# Nanobody variants against a carrier domain-containing protein

The target was a carrier domain-containing protein from Alphaproteobacteria.

Target sequence: MVGDGIDVETAVRGVLGDVLGLGDARTAALEPGTPLFGAMPELDSMAVAGLLTELEDRLGIIIDDDEVDGELLESFGALVAFAKAKVAKAA

Starting nanobody, numbered sequentially rather than by an antibody scheme: QLQLVESGGGLVQAGGSLRLSCTASGSVAAMGWFRQGPGKEREFVAVIFVSSGGTYYVDSVKGRFTISRDNAKNTLYLQMNSLKSEDTAVYYCAALGRRRGRLEAYWGKGTRVTVSS

A model of the two together, with the target as the first chain:
Amino acid sequence: MVGDGIDVETAVRGVLGDVLGLGDARTAALEPGTPLFGAMPELDSMAVAGLLTELEDRLGIIIDDDEVDGELLESFGALVAFAKAKVAKAA
Amino acid sequence: QLQLVESGGGLVQAGGSLRLSCTASGSVAAMGWFRQGPGKEREFVAVIFVSSGGTYYVDSVKGRFTISRDNAKNTLYLQMNSLKSEDTAVYYCAALGRRRGRLEAYWGKGTRVTVSS
């Protein structure tokens, strides 16, 4: 359970940094409007699988197959909002 | 295990068209195409998300390539028009599927496309 010891945004930021190999500066620079899928060469369909799997593991959530869509990966803010909603349902 | 079988590659003159197919053996959340040109790294070409039908393309193929899927046949297509020599590559079908509850990427063996000038 992630809710009490770490906020969801911090977890999502860490997963992106780790899976995509962004380095500390680029990881810290992620903002709600930062575009992701289609804008970052590091985030291709291989990276998407790793990203979503790591989010499931670190946040203790299940991402349903019908939720897998480019819209949730459109921006950092969209991904954080999705993750927050999933964590709230798992609680 | 999820298997992907591509077909449709071949030799085609610049300005021509080619249609690639890829059939998946099981349920997938997304399917797409990557390509690897001579001496280059594998690069993303296009993806379609199964539930929403949303499609995304690398900029260099927008307006020339169309990704589509026949849900009943679990088959992915890539219609490639206005082909250029830089499109020469091995094209790989890719899919996101689940194995033992975990979302994983799966790859086909590839189909070769050669565009001659």

All structures and outcomes here were computed, and none was checked by experiment.

## F49W

With F49W, at the start of the binder's CDR2, the modelled interface improved. Phe49 had rested against target Phe37, Val68, Asp69 and Gly70. Trp49 kept these and reached Leu73, so its larger ring probably covered the patch more fully. Nearby, binder Tyr56 shifted from target Gly70 to Gly38, hydrogen-bonding to its backbone, while binder Ser52 lost its hydrogen bond to target Asp69. This variant became the reference.

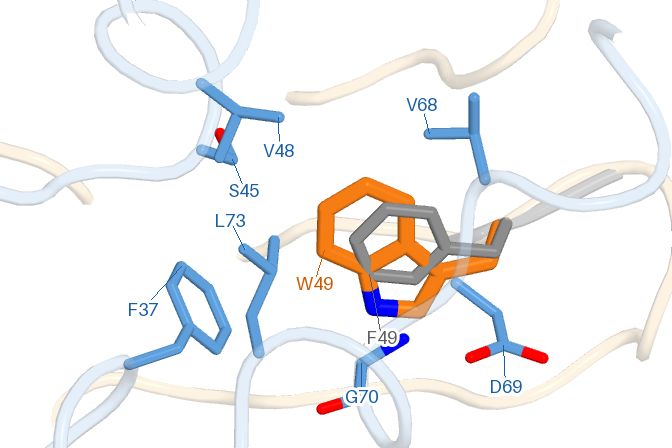
F49W, with the old side chain gray, the new one orange, and target residues including Phe37, Val68 and Leu73 blue. Throughout, dashed lines are the polar contacts of just the one model drawn; only those that persist from model to model count as bonds in the text.

## L96K and E104P

Predicted binding was much weaker after the CDR3 changes L96K and E104P. Leu96 had contacted target Met46, Val48 and Ala49, whereas Glu104 only grazed Ala49. The variant could not be placed reliably. A charge against that nonpolar helical surface or a proline distorting the loop could each have been responsible.

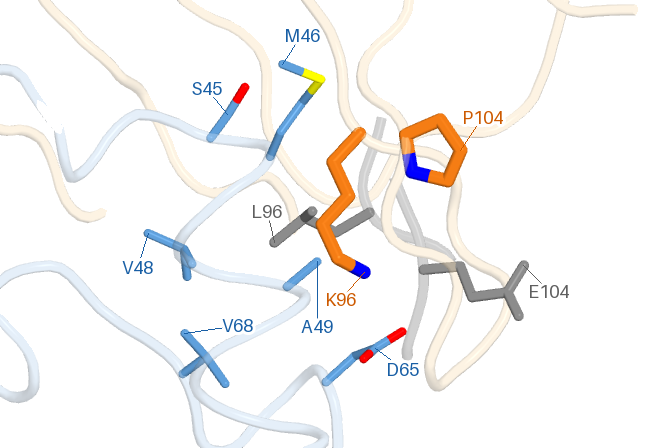
L96K and E104P with target Met46, Val48 and Ala49.

## R98Y

R98Y made the modelled interface deteriorate sharply. Binder Arg98, in CDR3, had formed salt bridges with target Glu56 and Asp65 and a hydrogen bond to the Ile63 backbone. No dependable pose emerged with tyrosine, whose rigid, neutral ring presumably suited this acidic site poorly.

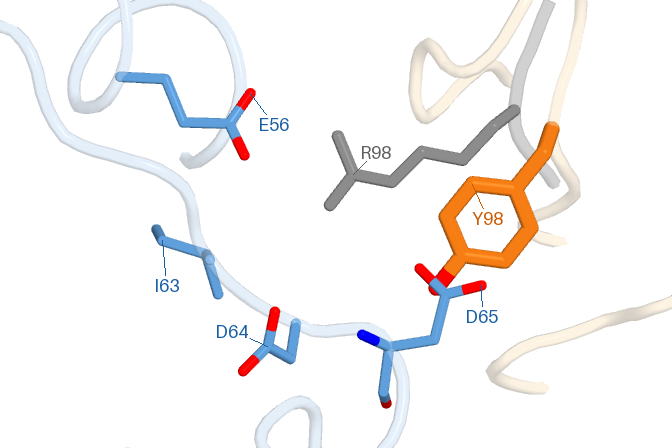
R98Y laid onto the reference pose, beside target Glu56, Ile63 and Asp65.

## W49M

W49M gave far weaker predicted binding. Trp49 had spanned target Phe37, Val68 to Gly70, and Leu73, but with methionine the binder's position became uncertain. Since phenylalanine had also held this patch, a flat aromatic ring seemed to matter beyond hydrophobicity alone.

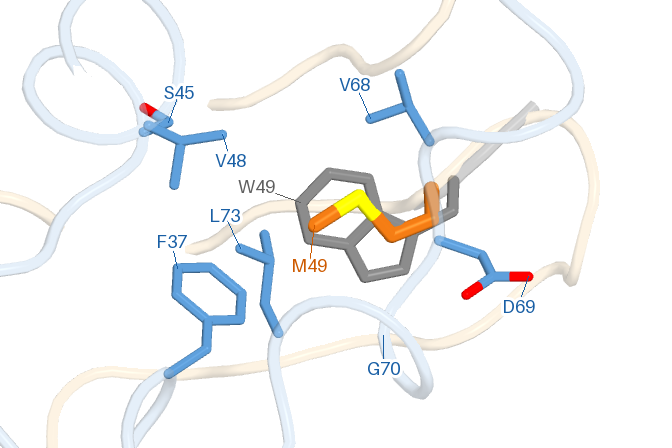
W49M among target Phe37, Val68 and Leu73.

## W49N and Y56A

When W49N was combined with Y56A, the modelled interface deteriorated greatly. Both original rings had leaned on target Phe37, and Tyr56 had also bonded to the target's Gly38 backbone. Removing so much aromatic surface probably explained the lack of a credible pose, although neither change was isolated.

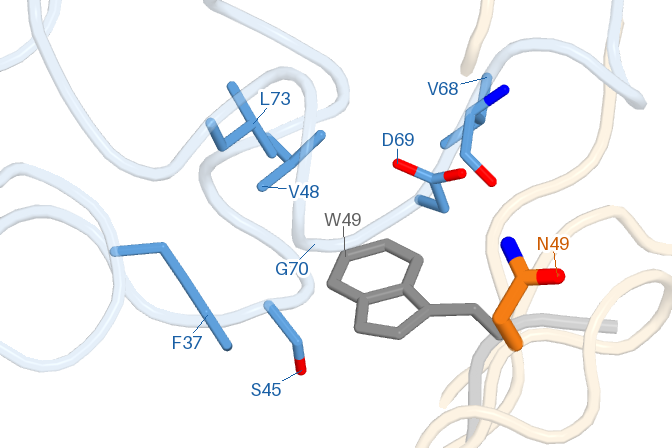
W49N superimposed on the reference pose, near target Phe37 and Val68.

## L96I and R98K

Together, L96I and R98K made predicted binding stronger. Ile96 kept leucine's contacts with target Met46, Val48 and Ala49. Lys98 retained the hydrogen bond to the target's Ile63 backbone and lay against Asp65, but lacked arginine's salt bridges. Elsewhere, binder Ser52 regained its bond to target Asp69, and binder Leu103 reached target Val68.

The branched isoleucine may have seated the loop better, but the contacts did not establish which change helped. Both were carried into the new reference.

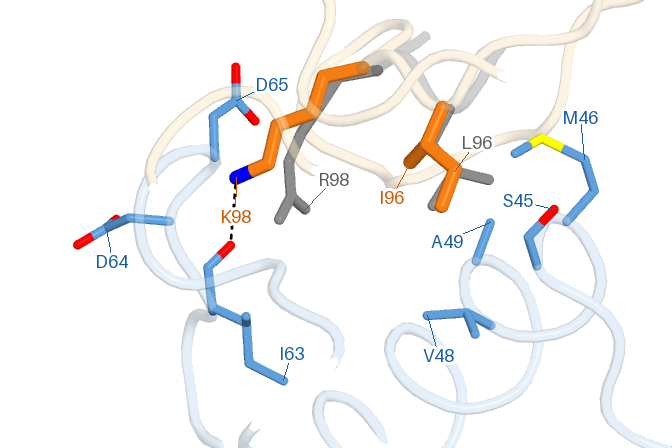
L96I and R98K with target Met46, Val48, Ile63 and Asp65.

## K98R and E104T

The modelled interface improved with K98R and E104T. Arg98 recovered the salt bridges to target Glu56 and Asp65 while keeping the Ile63 backbone bond, plausibly because its broad guanidinium group could serve more partners than lysine's amine. Thr104, like glutamate, only brushed target Ala49, though removing a negative charge near an acidic target may also have helped. Binder Trp49 gained contact with target Ser45, and binder Arg102 with target Thr53. This variant replaced the reference.

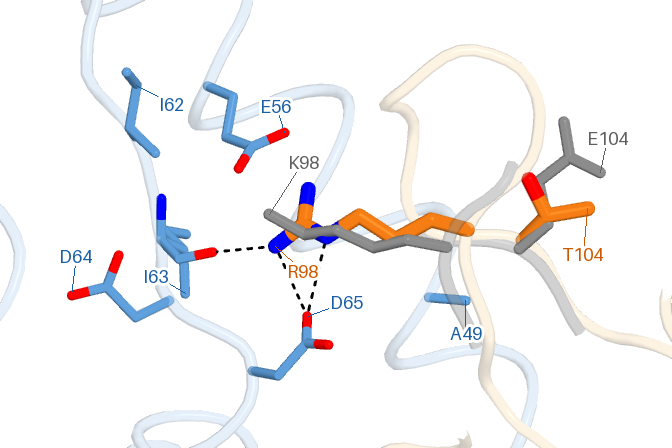
K98R and E104T with target Ala49, Glu56, Ile63 and Asp65.

## R98S and T104L

Pairing R98S with T104L left predicted binding much weaker. Ser98 scarcely reached target Asp65 and made none of arginine's salt bridges or backbone bonding, and binder Arg102 lost contact with target Thr53. Leu104 stayed as marginal to target Ala49 as threonine had been. The contacts therefore pointed to position 98 as the likelier cause.

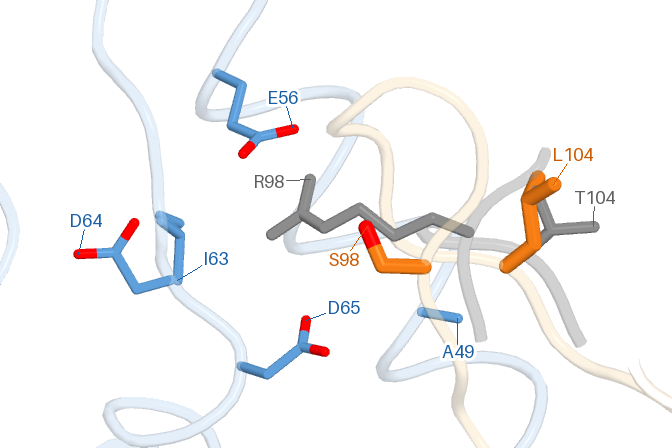
R98S and T104L with target Ala49, Glu56 and Asp65.

## L103K

L103K caused a large deterioration of the modelled interface. In CDR3, Leu103 had nestled against target Ala49, Leu52 and Val68, with its backbone hydrogen-bonded to Thr53. The variant had no trustworthy pose. Despite the target's overall acidity, a positive charge apparently did not suit this nonpolar spot.

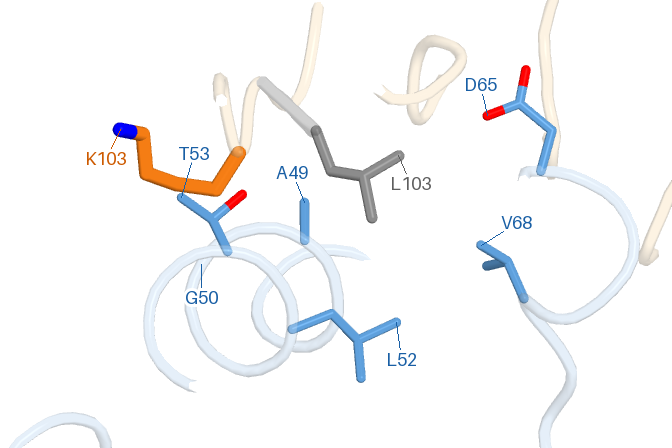
L103K laid onto the reference pose, among target Ala49, Leu52, Thr53 and Val68.

## W49L and A105F

Predicted binding became far weaker with W49L and A105F. Trp49 had covered the patch around target Phe37 and Val68, and Ala105 had touched target Met46. The new complex was too uncertain for its contacts to be read. Leucine may have underfilled the first site, or phenylalanine crowded the second.

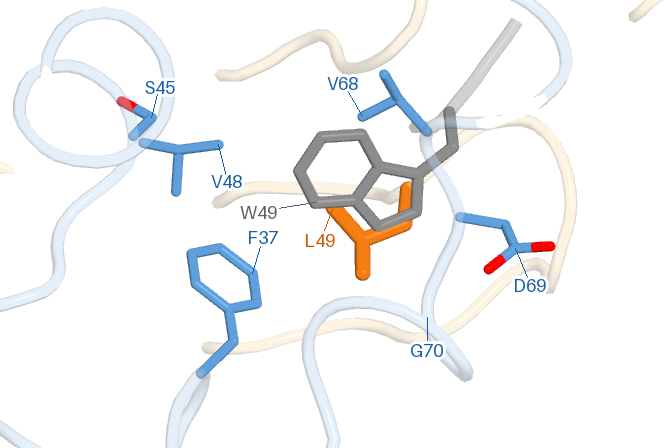
W49L with target Phe37, Ser45, Val48 and Val68.

## R98Q and R102Y

After R98Q and R102Y, the modelled interface deteriorated severely. Arg98 had paired with target Glu56 and Asp65, and Arg102 with Asp57 on a target helix. No reliable arrangement was found, consistent with CDR3 losing the positive charges that had complemented these carboxylates.

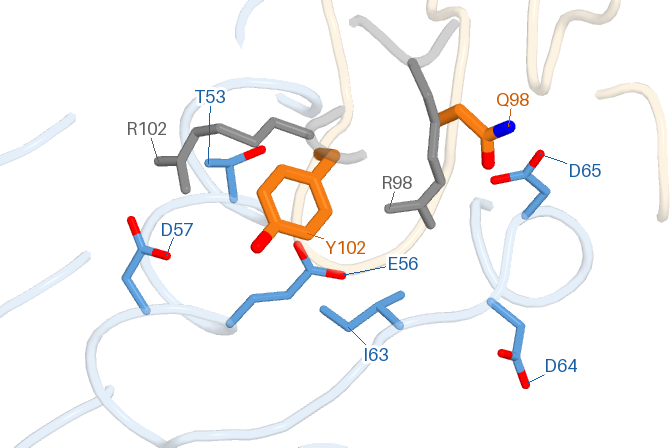
R98Q and R102Y overlaid on the reference pose, with target Glu56, Asp57 and Asp65.

## W49S and R102H

The variant carrying W49S and R102H had much weaker predicted binding, and its placement was unresolved. Serine was probably too small to replace tryptophan across target Phe37 and Val68. Histidine, shorter than arginine and mostly neutral, was unlikely to maintain the salt bridge to target Asp57. Either loss might have sufficed.

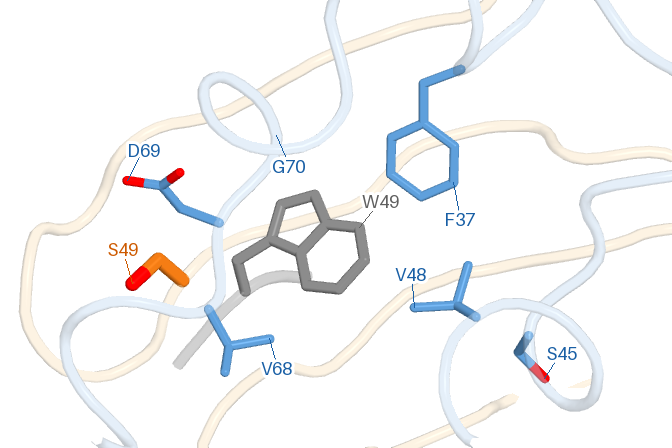
W49S beside target Phe37, Val48 and Val68.

## W49L and R98F

Combining W49L with R98F made the modelled interface deteriorate steeply, leaving no convincing pose. The changes removed the ring beside target Phe37 and the charge facing target Glu56 and Asp65. Both positions had already proved sensitive to single changes, so both may have contributed.

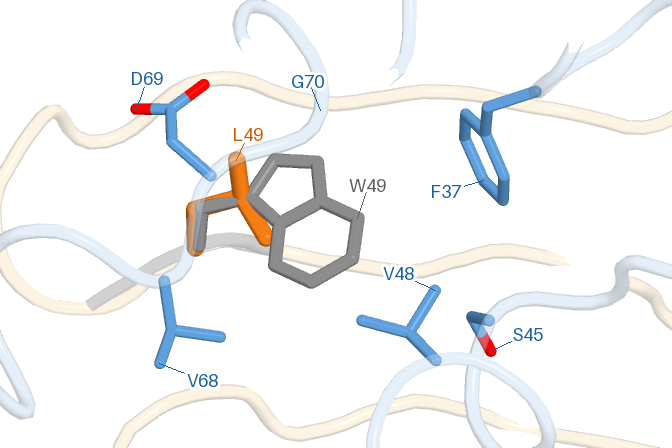
W49L laid onto the reference pose, near target Phe37, Val68 and Gly70.

## Y56T and L103T

Y56T and L103T led to far weaker predicted binding. Tyr56 had lain along the target loop at Phe37 and Gly38, and Leu103 against target Ala49, Leu52 and Val68. The short, polar threonines probably covered too little of these surfaces, but there was no dependable structure to confirm it.

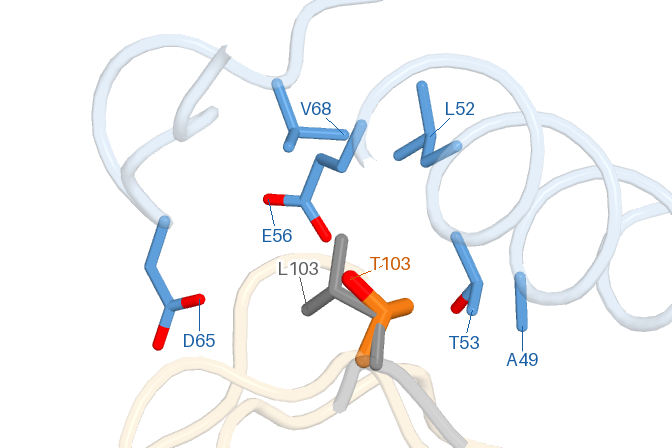
L103T with target Ala49, Leu52, Thr53 and Val68.

## S51G

S51G left predicted binding essentially unchanged. Ser51, in CDR2, had rested on target Asp66, which glycine hardly touched. That contact thus appeared to contribute little, and the reference kept its serine.

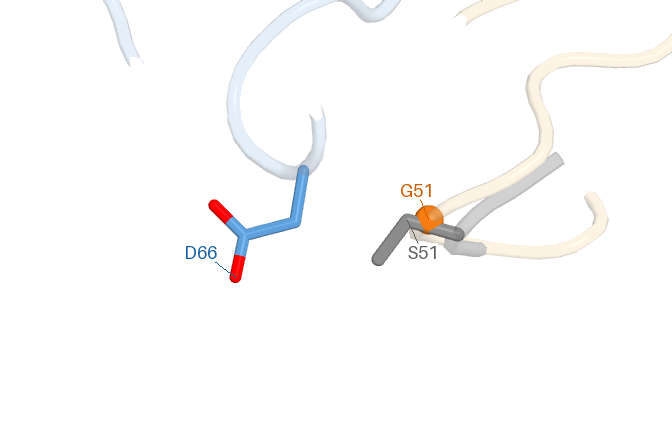
S51G next to target Asp66.

## Y56F and L103E

The modelled interface deteriorated greatly under Y56F and L103E, and the binder could not be positioned with confidence. Phenylalanine preserved the ring that had met target Phe37 but lacked tyrosine's hydroxyl, the likely partner of the target's Gly38 backbone. Glutamate put a negative charge where Leu103 had met nonpolar residues, near target Asp65. This seemed the harsher change, though it was not tested alone.

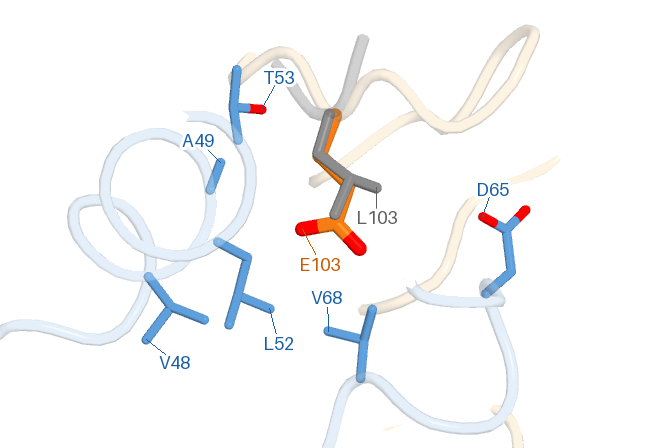
L103E superimposed on the reference pose, with target Leu52, Asp65 and Val68.

## A29W and S51H

With A29W and S51H, predicted binding was much weaker. In CDR1, Trp29 kept alanine's contacts with target Asp65 and Val68 and added Ile63 and Asp64, while His51 stayed on target Asp66. However, binder Arg98 lost its salt bridge to target Asp65, binder Ser52 lost its bond to target Asp69, and binder Trp49 exchanged target Ser45 for Leu73. The added bulk seemed to disturb polar interactions worth more than the new packing.

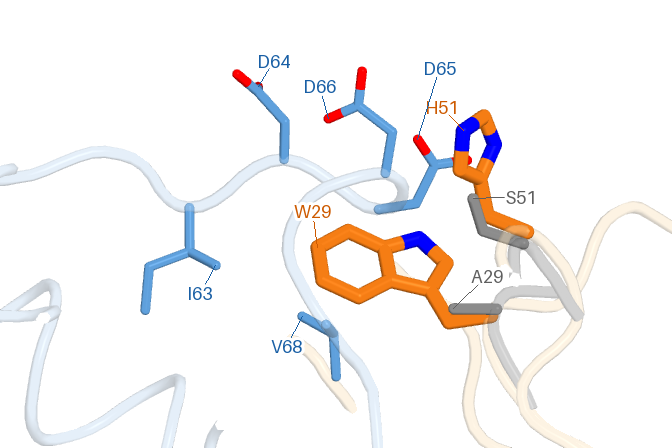
A29W and S51H with target Ile63, Asp64, Asp65, Asp66 and Val68.

## L103G

L103G brought a sharp deterioration of the modelled interface, with no reliable pose. Glycine could in principle still offer the backbone hydrogen bond to target Thr53, but had no side chain to set against Ala49, Leu52 and Val68. Together with L103K, this suggested that leucine's nonpolar bulk mattered, although extra loop flexibility may also have hurt.

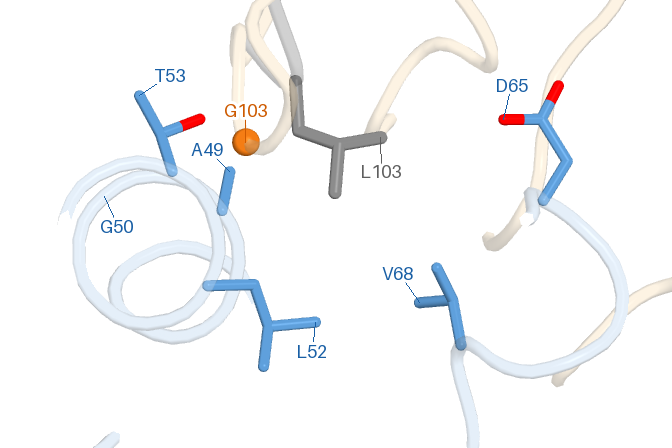
L103G laid onto the reference pose, among target Ala49, Leu52, Thr53 and Val68.

## The final design and what the target favored

The best design carried F49W, L96I and E104T, with position 98 returned to arginine. Its predicted binding was far stronger than that of the starting nanobody, and its interface was modelled with confidence.

Final sequence: QLQLVESGGGLVQAGGSLRLSCTASGSVAAMGWFRQGPGKEREFVAVIWVSSGGTYYVDSVKGRFTISRDNAKNTLYLQMNSLKSEDTAVYYCAAIGRRRGRLTAYWGKGTRVTVSS

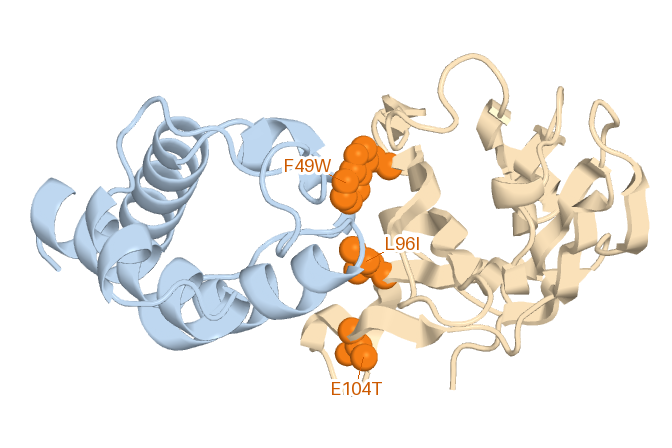
The final complex, with the target pale blue, the binder pale orange, and the side chains changed by F49W, L96I and E104T as orange spheres.

The predictions favored a nonpolar core flanked by positive charge. Binder position 49 called for an aromatic ring, preferably tryptophan, against target Phe37 and Val68. Position 103 favored leucine against target Ala49, Leu52 and Val68. Position 96 accommodated leucine or isoleucine on target Met46, Val48 and Ala49, with isoleucine in the best design. Binder Phe34, Ala94, Ala105 and Trp107 also surrounded target Met46.

At the acidic edge, the models favored a long, positive side chain at binder position 98. Lysine was tolerated, and arginine bridged target Glu56 and Asp65. Binder Arg102 on target Asp57 and binder Tyr56 on target Phe37 and Gly38 also looked worth keeping, although neither was changed alone. Binder positions 51 and 104 appeared peripheral.

The predictions argued against removing the ring at binder position 49, neutralizing 98, or putting a charge or glycine at 103. Less certainly, because the changes came in pairs, they disfavored lysine at 96, proline at 104, and bulky rings at 29 or 105.